# A minibinder against a HicA family toxin

The binding site on the type II toxin-antitoxin system HicA family toxin from Helicobacter winghamensis poses a problem of mixed chemistry. Aromatic and aliphatic side chains lie among acidic, basic and amide groups, spread over strands, loops and helices. A binder has to cover the oily surface without stranding polar groups away from water or a partner.

Target sequence: MQRVSKKAIRNLCESLKLDFIENKAFLKRGGQFIVYKEPQGRMPQYKDALFLSNSLKSIFYFLEAKLKEKLRKETQKEADLYVKQYLQKRAEAKERQKAFKQSKNYQPSFIF

Starting minibinder, 65 residues: MSRAERRAMRIGRRLVRALRNGDPMPDLEALIAEARPGLSPDEQEELRHQVNFSKAWYERKKARQ

Modelled complex:
Amino acid sequence: MQRVSKKAIRNLCESLKLDFIENKAFLKRGGQFIVYKEPQGRMPQYKDALFLSNSLKSIFYFLEAKLKEKLRKETQKEADLYVKQYLQKRAEAKERQKAFKQSKNYQPSFIF
Amino acid sequence: MSRAERRAMRIGRRLVRALRNGDPMPDLEALIAEARPGLSPDEQEELRHQVNFSKAWYERKKARQ
């Protein structure tokens, strides 16, 4: 029994919007297992394959590397967005405080 | 695009139509036999290889319905 399951590979494919095909007829060509991205508006062909191997372990490593890169990019985008929003809110608060101090019609109030 | 790829694409379109219409899978060996004349042995292998890919795709799509 292989240590890498086809279920794990299917889950990785779903996360990456890819698909996975097995056909033992491809064994001699080194492509019993085939990862591809479904093309828009046409039937996928052998040339659409992103990775081919006779080893489920190799397929798993390919997909795992793709997922790690995707997650790293998404994490960086989220961190960048959070910092941008924080700085914007801080700048807006600073401008509100400045405008409040310059008002000639000052009234004690609680303003955000 | 090779002529084997072009002929395999015509077979693939038959598979897409069958999937869309809910029809059973076409007789792929008969379709390959119709598409085979004039092809070299290497081209015949390429044709069969592409059709096998399309068959595996069809079966995958059918299982997800």
């Amino acid at each position: 029994m292989q240590r890498v399951s086809k279920k794990a590979i299917r889950n990785l494919c779903e996360s990456l919007k890819l698909d996975f095909i097995e056909n033992k007829a491809f064994l001699k060509r080194g492509g019993q297992f085939i990862v591809y991205k479904e093309p828009q508006g046409r039937m996928p062909q052998y040339k659409d394959a992103l990775f081919l191997s006779n080893s489920l372990k190799s397929i798993f490593y390919f997909l795992e590397a793709k997922l790690k890169e995707k997650l790293r990019k998404e994490t960086q985008k989220e961190a960048d967005l959070y910092v941008k929003q924080y700085l914007q809110k801080r700048a807006e608060a600073k401008e509100r405080q400045k405008a409040f101090k310059q008002s000639k019609n000052y009234q004690p109030s609680f303003i955000f | 695009m090779s002529r084997a790829e072009r002929r395999a694409m015509r077979i693939g379109r038959r598979l897409v139509r069958a999937l869309r219409n809910g029809d059973p899978m076409p007789d792929l060996e008969a379709l390959i036999a119709e598409a085979r004349p004039g092809l070299s042995p290497d081209e015949q292998e390429e044709l069969r290889h592409q059709v096998n890919f399309s068959k595996a795709w069809y079966e995958r799509k059918k299982a997800r319905q």

All structures and binding effects here are computed predictions, not experimental findings. Each candidate is made from the current lead, at first the starting design, and compared with it. Changes always refer to binder residues.

## The helix 3 face and supporting positions

M9->F/M25->K/H49->P/Q50->E versus the current lead: the predicted binding advantage goes to the lead. Position 9 is in helix 1, 25 in a loop, and 49 and 50 in helix 3. Neither design can be placed reliably on the target, so contacts cannot explain the result. Proline lacks the backbone NH that a helix uses for hydrogen bonding and may disturb helix 3, but its effect is not isolated.

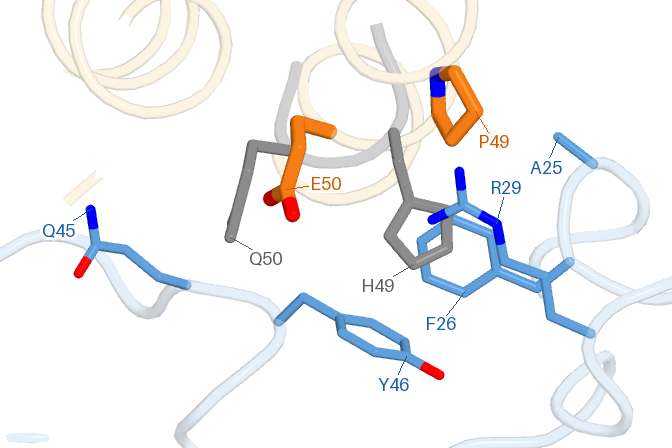
H49->P/Q50->E near target A25, F26, R29, Q45 and Y46, with old side chains in gray, new ones in orange and target residues in blue. Dashes in these pictures mark polar contacts in a single prediction; some don't hold up in repeat predictions, and the text doesn't count them.

If F53->S goes ahead, the current lead is expected to remain the better binder. The change trades a large aromatic ring on helix 3 for a small hydroxyl side chain. Neither version has a dependable binding geometry, so a loss of nonpolar surface to bury is only a plausible explanation.

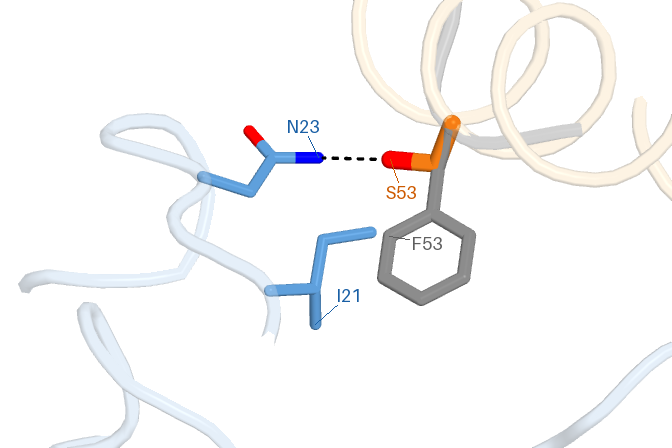
F53->S near target I21 and N23, with the old binder laid onto the new pose.

Relative to the current lead, M9->I/H49->G/Q50->M/A56->E seems to disfavor complex formation in the model. Glycine can loosen helix 3, and glutamate adds bulk and charge further along it. Placement on the target stays uncertain, and no single change can be blamed.

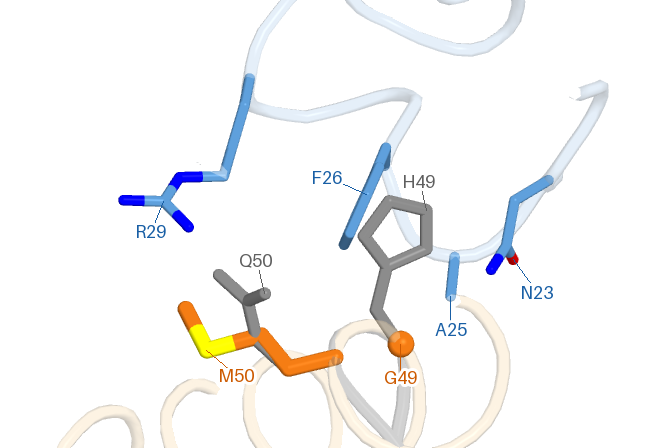
H49->G/Q50->M near target N23, A25, F26 and R29, with the old binder laid onto the new pose.

M9->R/E45->R/H49->L/R64->E against the current lead is roughly a tie in predicted binding. This candidate adds a positive charge to helix 1, reverses two charges on helix 3 and makes position 49 purely hydrophobic. It still finds no well-defined seat on the target. The changes may be individually neutral or may cancel, and the starting design stays in place.

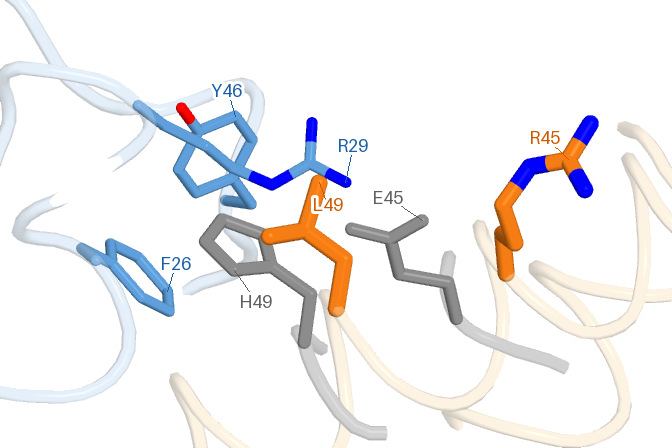
H49->L/E45->R with target F26, R29 and Y46.

With H49->T, the current lead is predicted to be outperformed. A defined complex now emerges, in which binder T49 rests against the rings of target F26 and Y46. Threonine is compact and branched close to the backbone, offering both a methyl and a hydroxyl group. That shape probably fits beside the aromatics better than a histidine ring does. H49->T is carried forward.

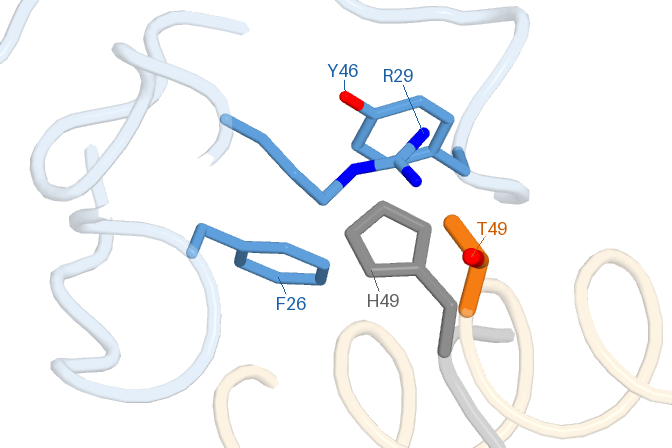
H49->T with target F26, R29 and Y46.

## The periphery of the interface

Relative to the current lead, G38->D seems to leave modelled complex formation about the same. This loop position has no lasting contact with the target as either glycine or aspartate. The loop apparently tolerates a charge and some loss of flexibility, but the change is not adopted here.

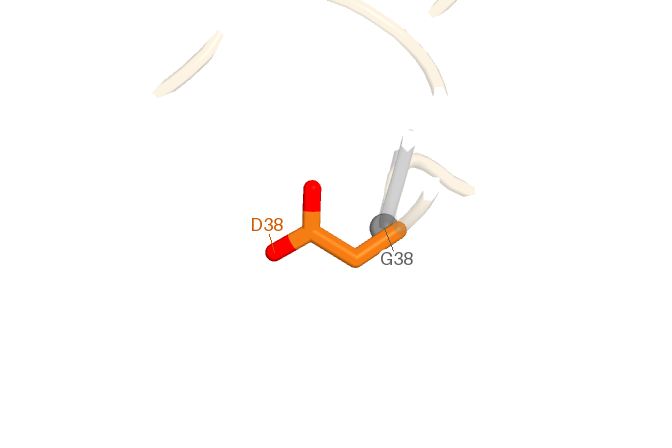
G38->D, with no target residue near enough to draw.

K55->R versus the current lead: about even in predicted binding. The lysine on helix 3 has no consistent partner, whereas the arginine forms a hydrogen bond to target N23. An exposed hydrogen bond replaces bonds to water and restrains a flexible side chain, which may explain why it earns so little. The lead is unchanged.

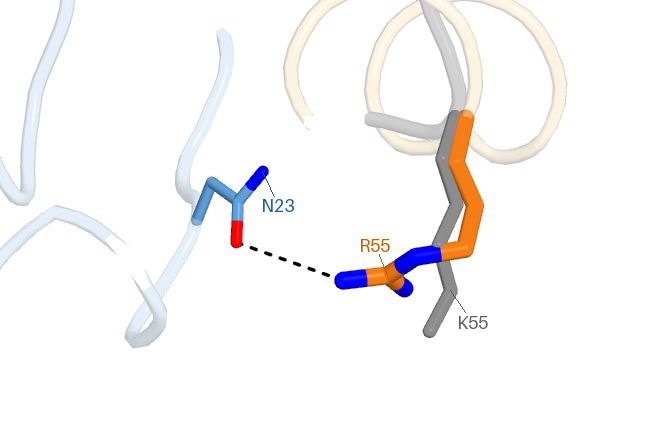
K55->R beside target N23.

If R36->E goes ahead, the current lead is expected to be roughly matched as a binder. Neither side chain at this helix 2 position engages the target steadily, so the reversed charge presumably faces solvent. The lead keeps its arginine at this step.

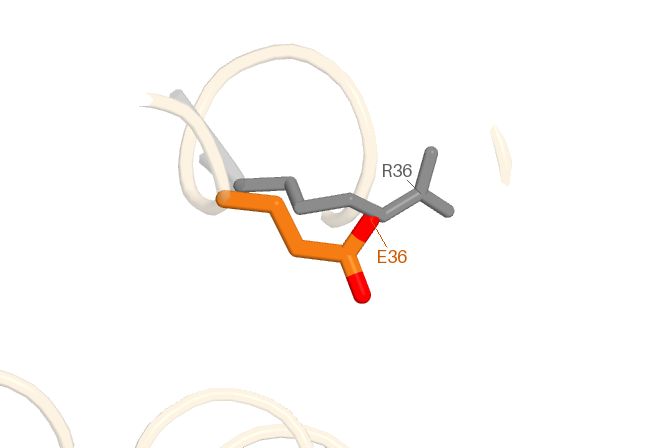
R36->E, with no target residue within drawing range.

## Helices 1 and 3 and the charged rim

Compared with the current lead, E5->V/G12->P/T49->Q/R60->F is predicted to strongly disfavor complex formation. In the lead, binder E5 forms a salt bridge with target K47, binder G12 grazes target M43, and binder T49 meets target F26 and Y46. Binder R60 lies along target R10, D19 and I21, pairing with the aspartate despite the nearby positive charge of R10.

The candidate has no reliable placement. It removes the charges behind those salt bridges, puts proline inside helix 1 and lengthens residue 49. Any of these could contribute.

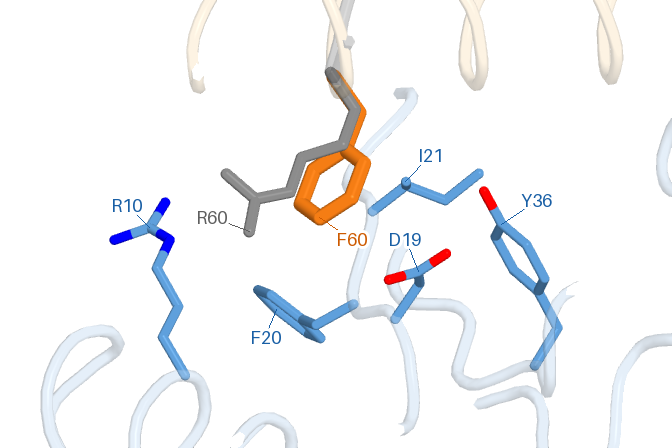
R60->F among target R10, D19, F20, I21 and Y36.

V16->I/A56->T versus the current lead: a large predicted advantage to the lead. Binder V16 on helix 1 sits against target M43, and binder A56 against target I21 and N23. Both replacements are only a little larger, yet the defined complex is lost. Tight packing may leave no spare room, and threonine also favors helices less than alanine does. The two effects cannot be separated.

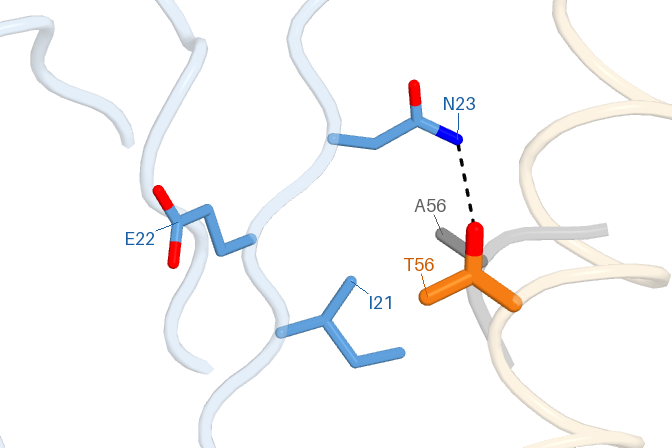
A56->T beside target I21, E22 and N23.

If A56->M/K61->L is made, the current lead is expected to be much the better binder. Methionine puts a long side chain where alanine meets target I21 and N23, while leucine cannot keep the salt bridge from binder K61 to target E38. The model no longer settles on a binding geometry. Crowding at 56 is again plausible, though the change at 61 confounds it.

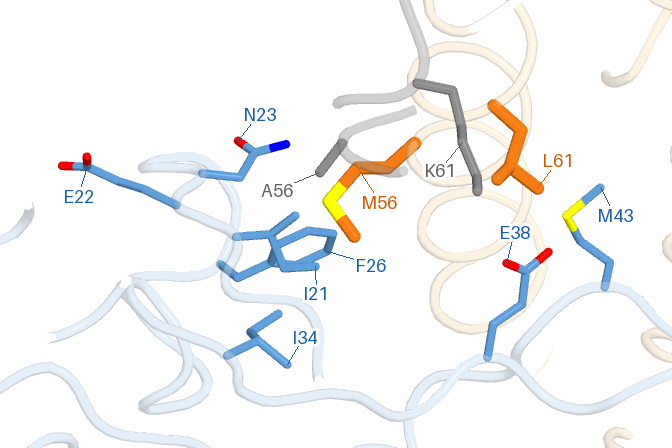
A56->M/K61->L with target I21, E22, N23, F26, I34, E38 and M43.

Relative to the current lead, R36->E/G38->D/K55->R/K61->Q seems to favor complex formation in the model. Binder E36, D38 and R55 make no persistent target contact, so the earlier hydrogen bond to target N23 does not recur. At position 61 on helix 3, the salt bridge to target E38 gives way to light contact with target D19 and Y36.

The first three changes are each about neutral alone, which makes K61->Q a tempting explanation, but it is not tested alone and the combination may matter. The contacts do not account for the gain, although they show that the K61 salt bridge is dispensable here. All four changes are carried forward.

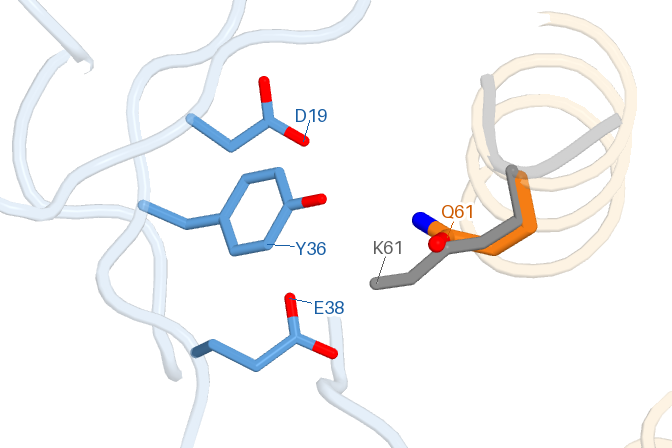
K61->Q with target D19, Y36 and E38.

## The middle of helix 3

T49->H versus the current lead: the predicted advantage lies heavily with the lead. Binder T49 now contacts target F26, R29 and Y46 and hydrogen bonds to R29. The restored histidine keeps F26 and R29, including the hydrogen bond, but loses Y46. Elsewhere, binder A56 parts from target I21. Since the hydrogen bond survives, threonine's value probably comes from its fit against the target aromatics.

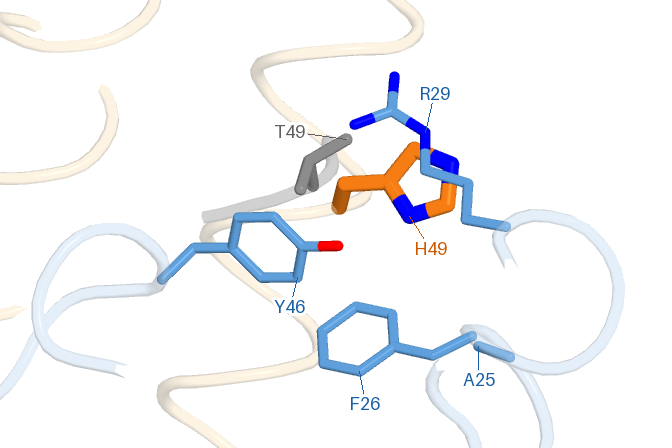
T49->H with target A25, F26, R29 and Y46.

Should A56->Y go ahead, the current lead is predicted to be the better binder by far. Alanine's methyl group nestles against target I21 and N23, and with tyrosine there the binder has no dependable placement. This candidate isolates position 56. Along with the candidates carrying glutamate, threonine or methionine there, it suggests that helix 3 approaches the target too closely for a larger residue.

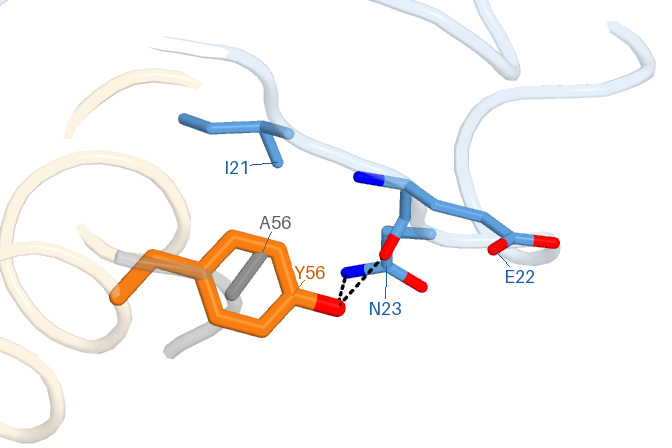
A56->Y beside target I21, E22 and N23.

Relative to the current lead, F53->Q seems to sharply disfavor modelled complex formation. Binder F53 is surrounded by target I21, F26, I34, Y36, P44, Q45 and Y46, a largely hydrophobic pocket. With glutamine, no clear complex emerges. A flexible amide probably fills this space poorly and is costly to withdraw from water, a reading consistent with the earlier loss from serine.

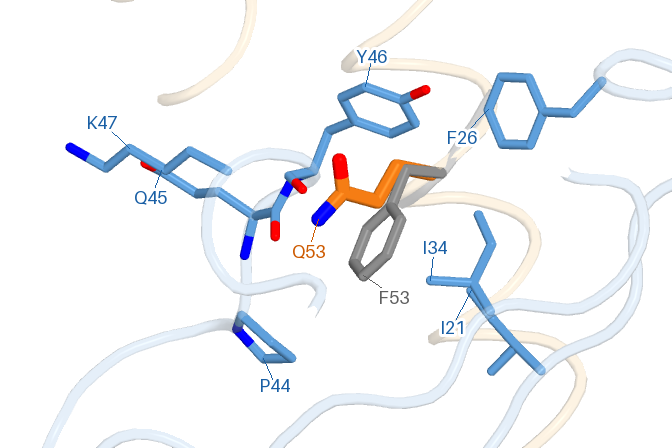
F53->Q laid onto the earlier design's pose, among target I21, F26, I34, P44, Q45, Y46 and K47.

## Helix 1, helix 3 and the target loop around M43

L15->M/L47->F versus the current lead: a large predicted binding advantage to the candidate. Binder L15 on helix 1 has no stable target contact, but the longer, more flexible methionine reaches target M43. Binder position 47 on helix 3 makes no steady contact as either leucine or phenylalanine, so any contribution is probably through the binder's own packing.

Other helix 1 residues also engage: binder M9 settles against target M43 and Q45, and binder E5 gains a hydrogen bond to Q45. Binder A56 loses target I21, so that contact appears expendable. The pair may seat helix 1 better against the loop, but neither change can take sole credit. Both are carried forward.

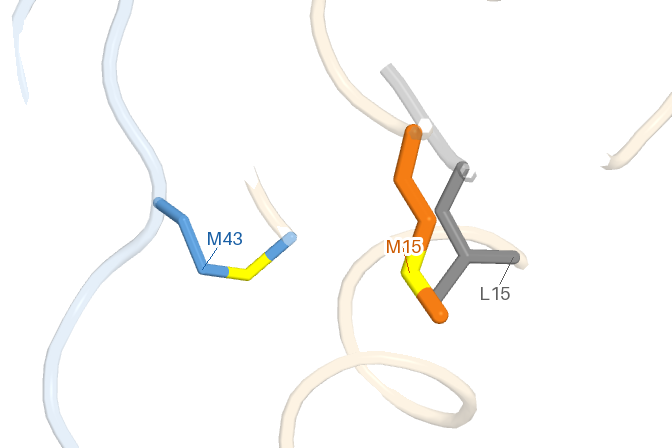
L15->M beside target M43.

If G12->S/T49->S/F53->L/R60->L goes ahead, the current lead is expected to remain a far better binder. Serine adds bulk where binder G12 skims target M43. Position 49 loses its methyl group beside target F26, R29 and Y46, position 53 loses the ring that occupies the pocket, and position 60 loses the charge that pairs with target D19. The candidate cannot be placed with confidence, and the damage cannot be apportioned among the changes.

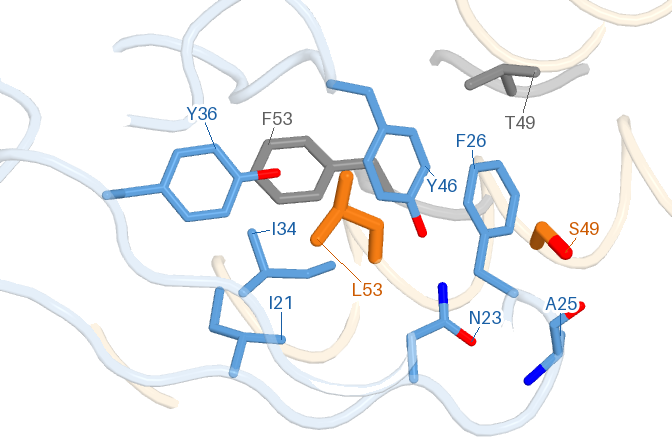
F53->L/T49->S with target I21, N23, A25, F26, I34, Y36 and Y46.

Relative to the current lead, R20->W is predicted to strongly disfavor complex formation. Binder R20 on helix 1 only brushes target G41, and tryptophan finds no steady partner. The other losses are remote: binder E5 gives up its hydrogen bond to target Q45, and binder W57 separates from target P39. The bulky ring may shift how the helices sit, since the local contact seems too slight to explain so large an effect. R20 stays.

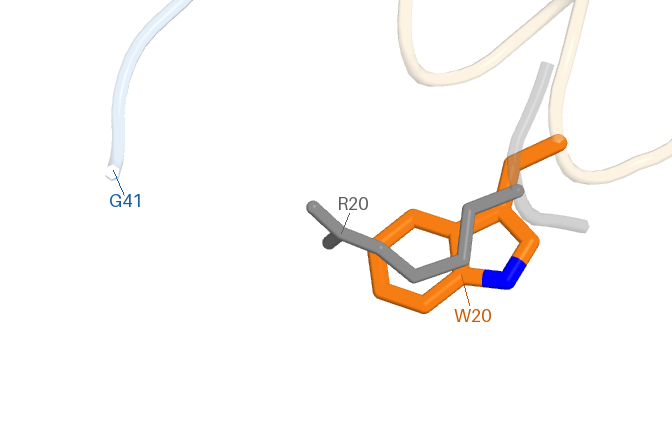
R20->W near target G41.

## The interface as a whole

The best design carries L15->M/R36->E/G38->D/L47->F/H49->T/K55->R/K61->Q. It has a confidently modelled interface and is predicted to bind far better than the starting design.

Final sequence: MSRAERRAMRIGRRMVRALRNGDPMPDLEALIAEAEPDLSPDEQEEFRTQVNFSRAWYERQKARQ

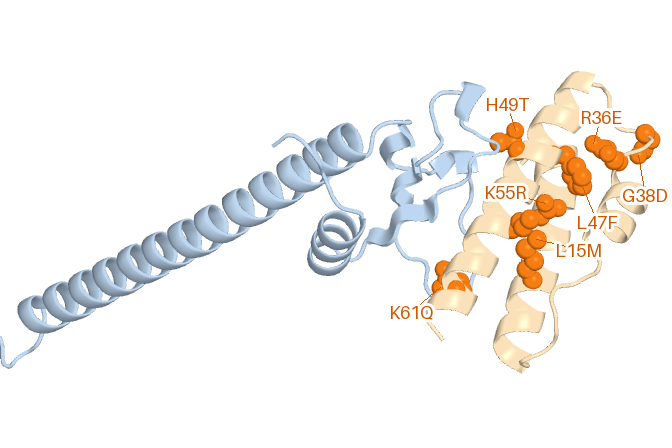
The whole final complex, with the target pale blue, the binder pale orange and side chains that differ from the start as orange spheres.

The predictions favor a binder whose helix 3 supplies an aromatic F53 for the hydrophobic pocket, a compact T49 against target F26, R29 and Y46, and a small A56 next to target N23. Around these, binder Q50 hydrogen bonds to the backbone of target P44 and Y46, binder N52 meets target N23 and F26, and binder W57 covers target Y36, P39, M43 and P44. At the rim, binder R60 pairs with target D19, and binder R64 with target D19 and E38. These surrounding roles rest on modelled contacts, with no single change to test them.

On helix 1, the favored arrangement gathers hydrophobic M9, M15 and V16 around target M43, with binder E5 bonded to target Q45. M15 is best kept together with binder F47, since their gain comes as a pair. Binder positions 36, 38 and 55 tolerate the charged replacements tried. The predictions argue against a polar residue at 53, histidine at 49, added bulk at 56 and tryptophan at 20, and less directly against proline within the contacting helices.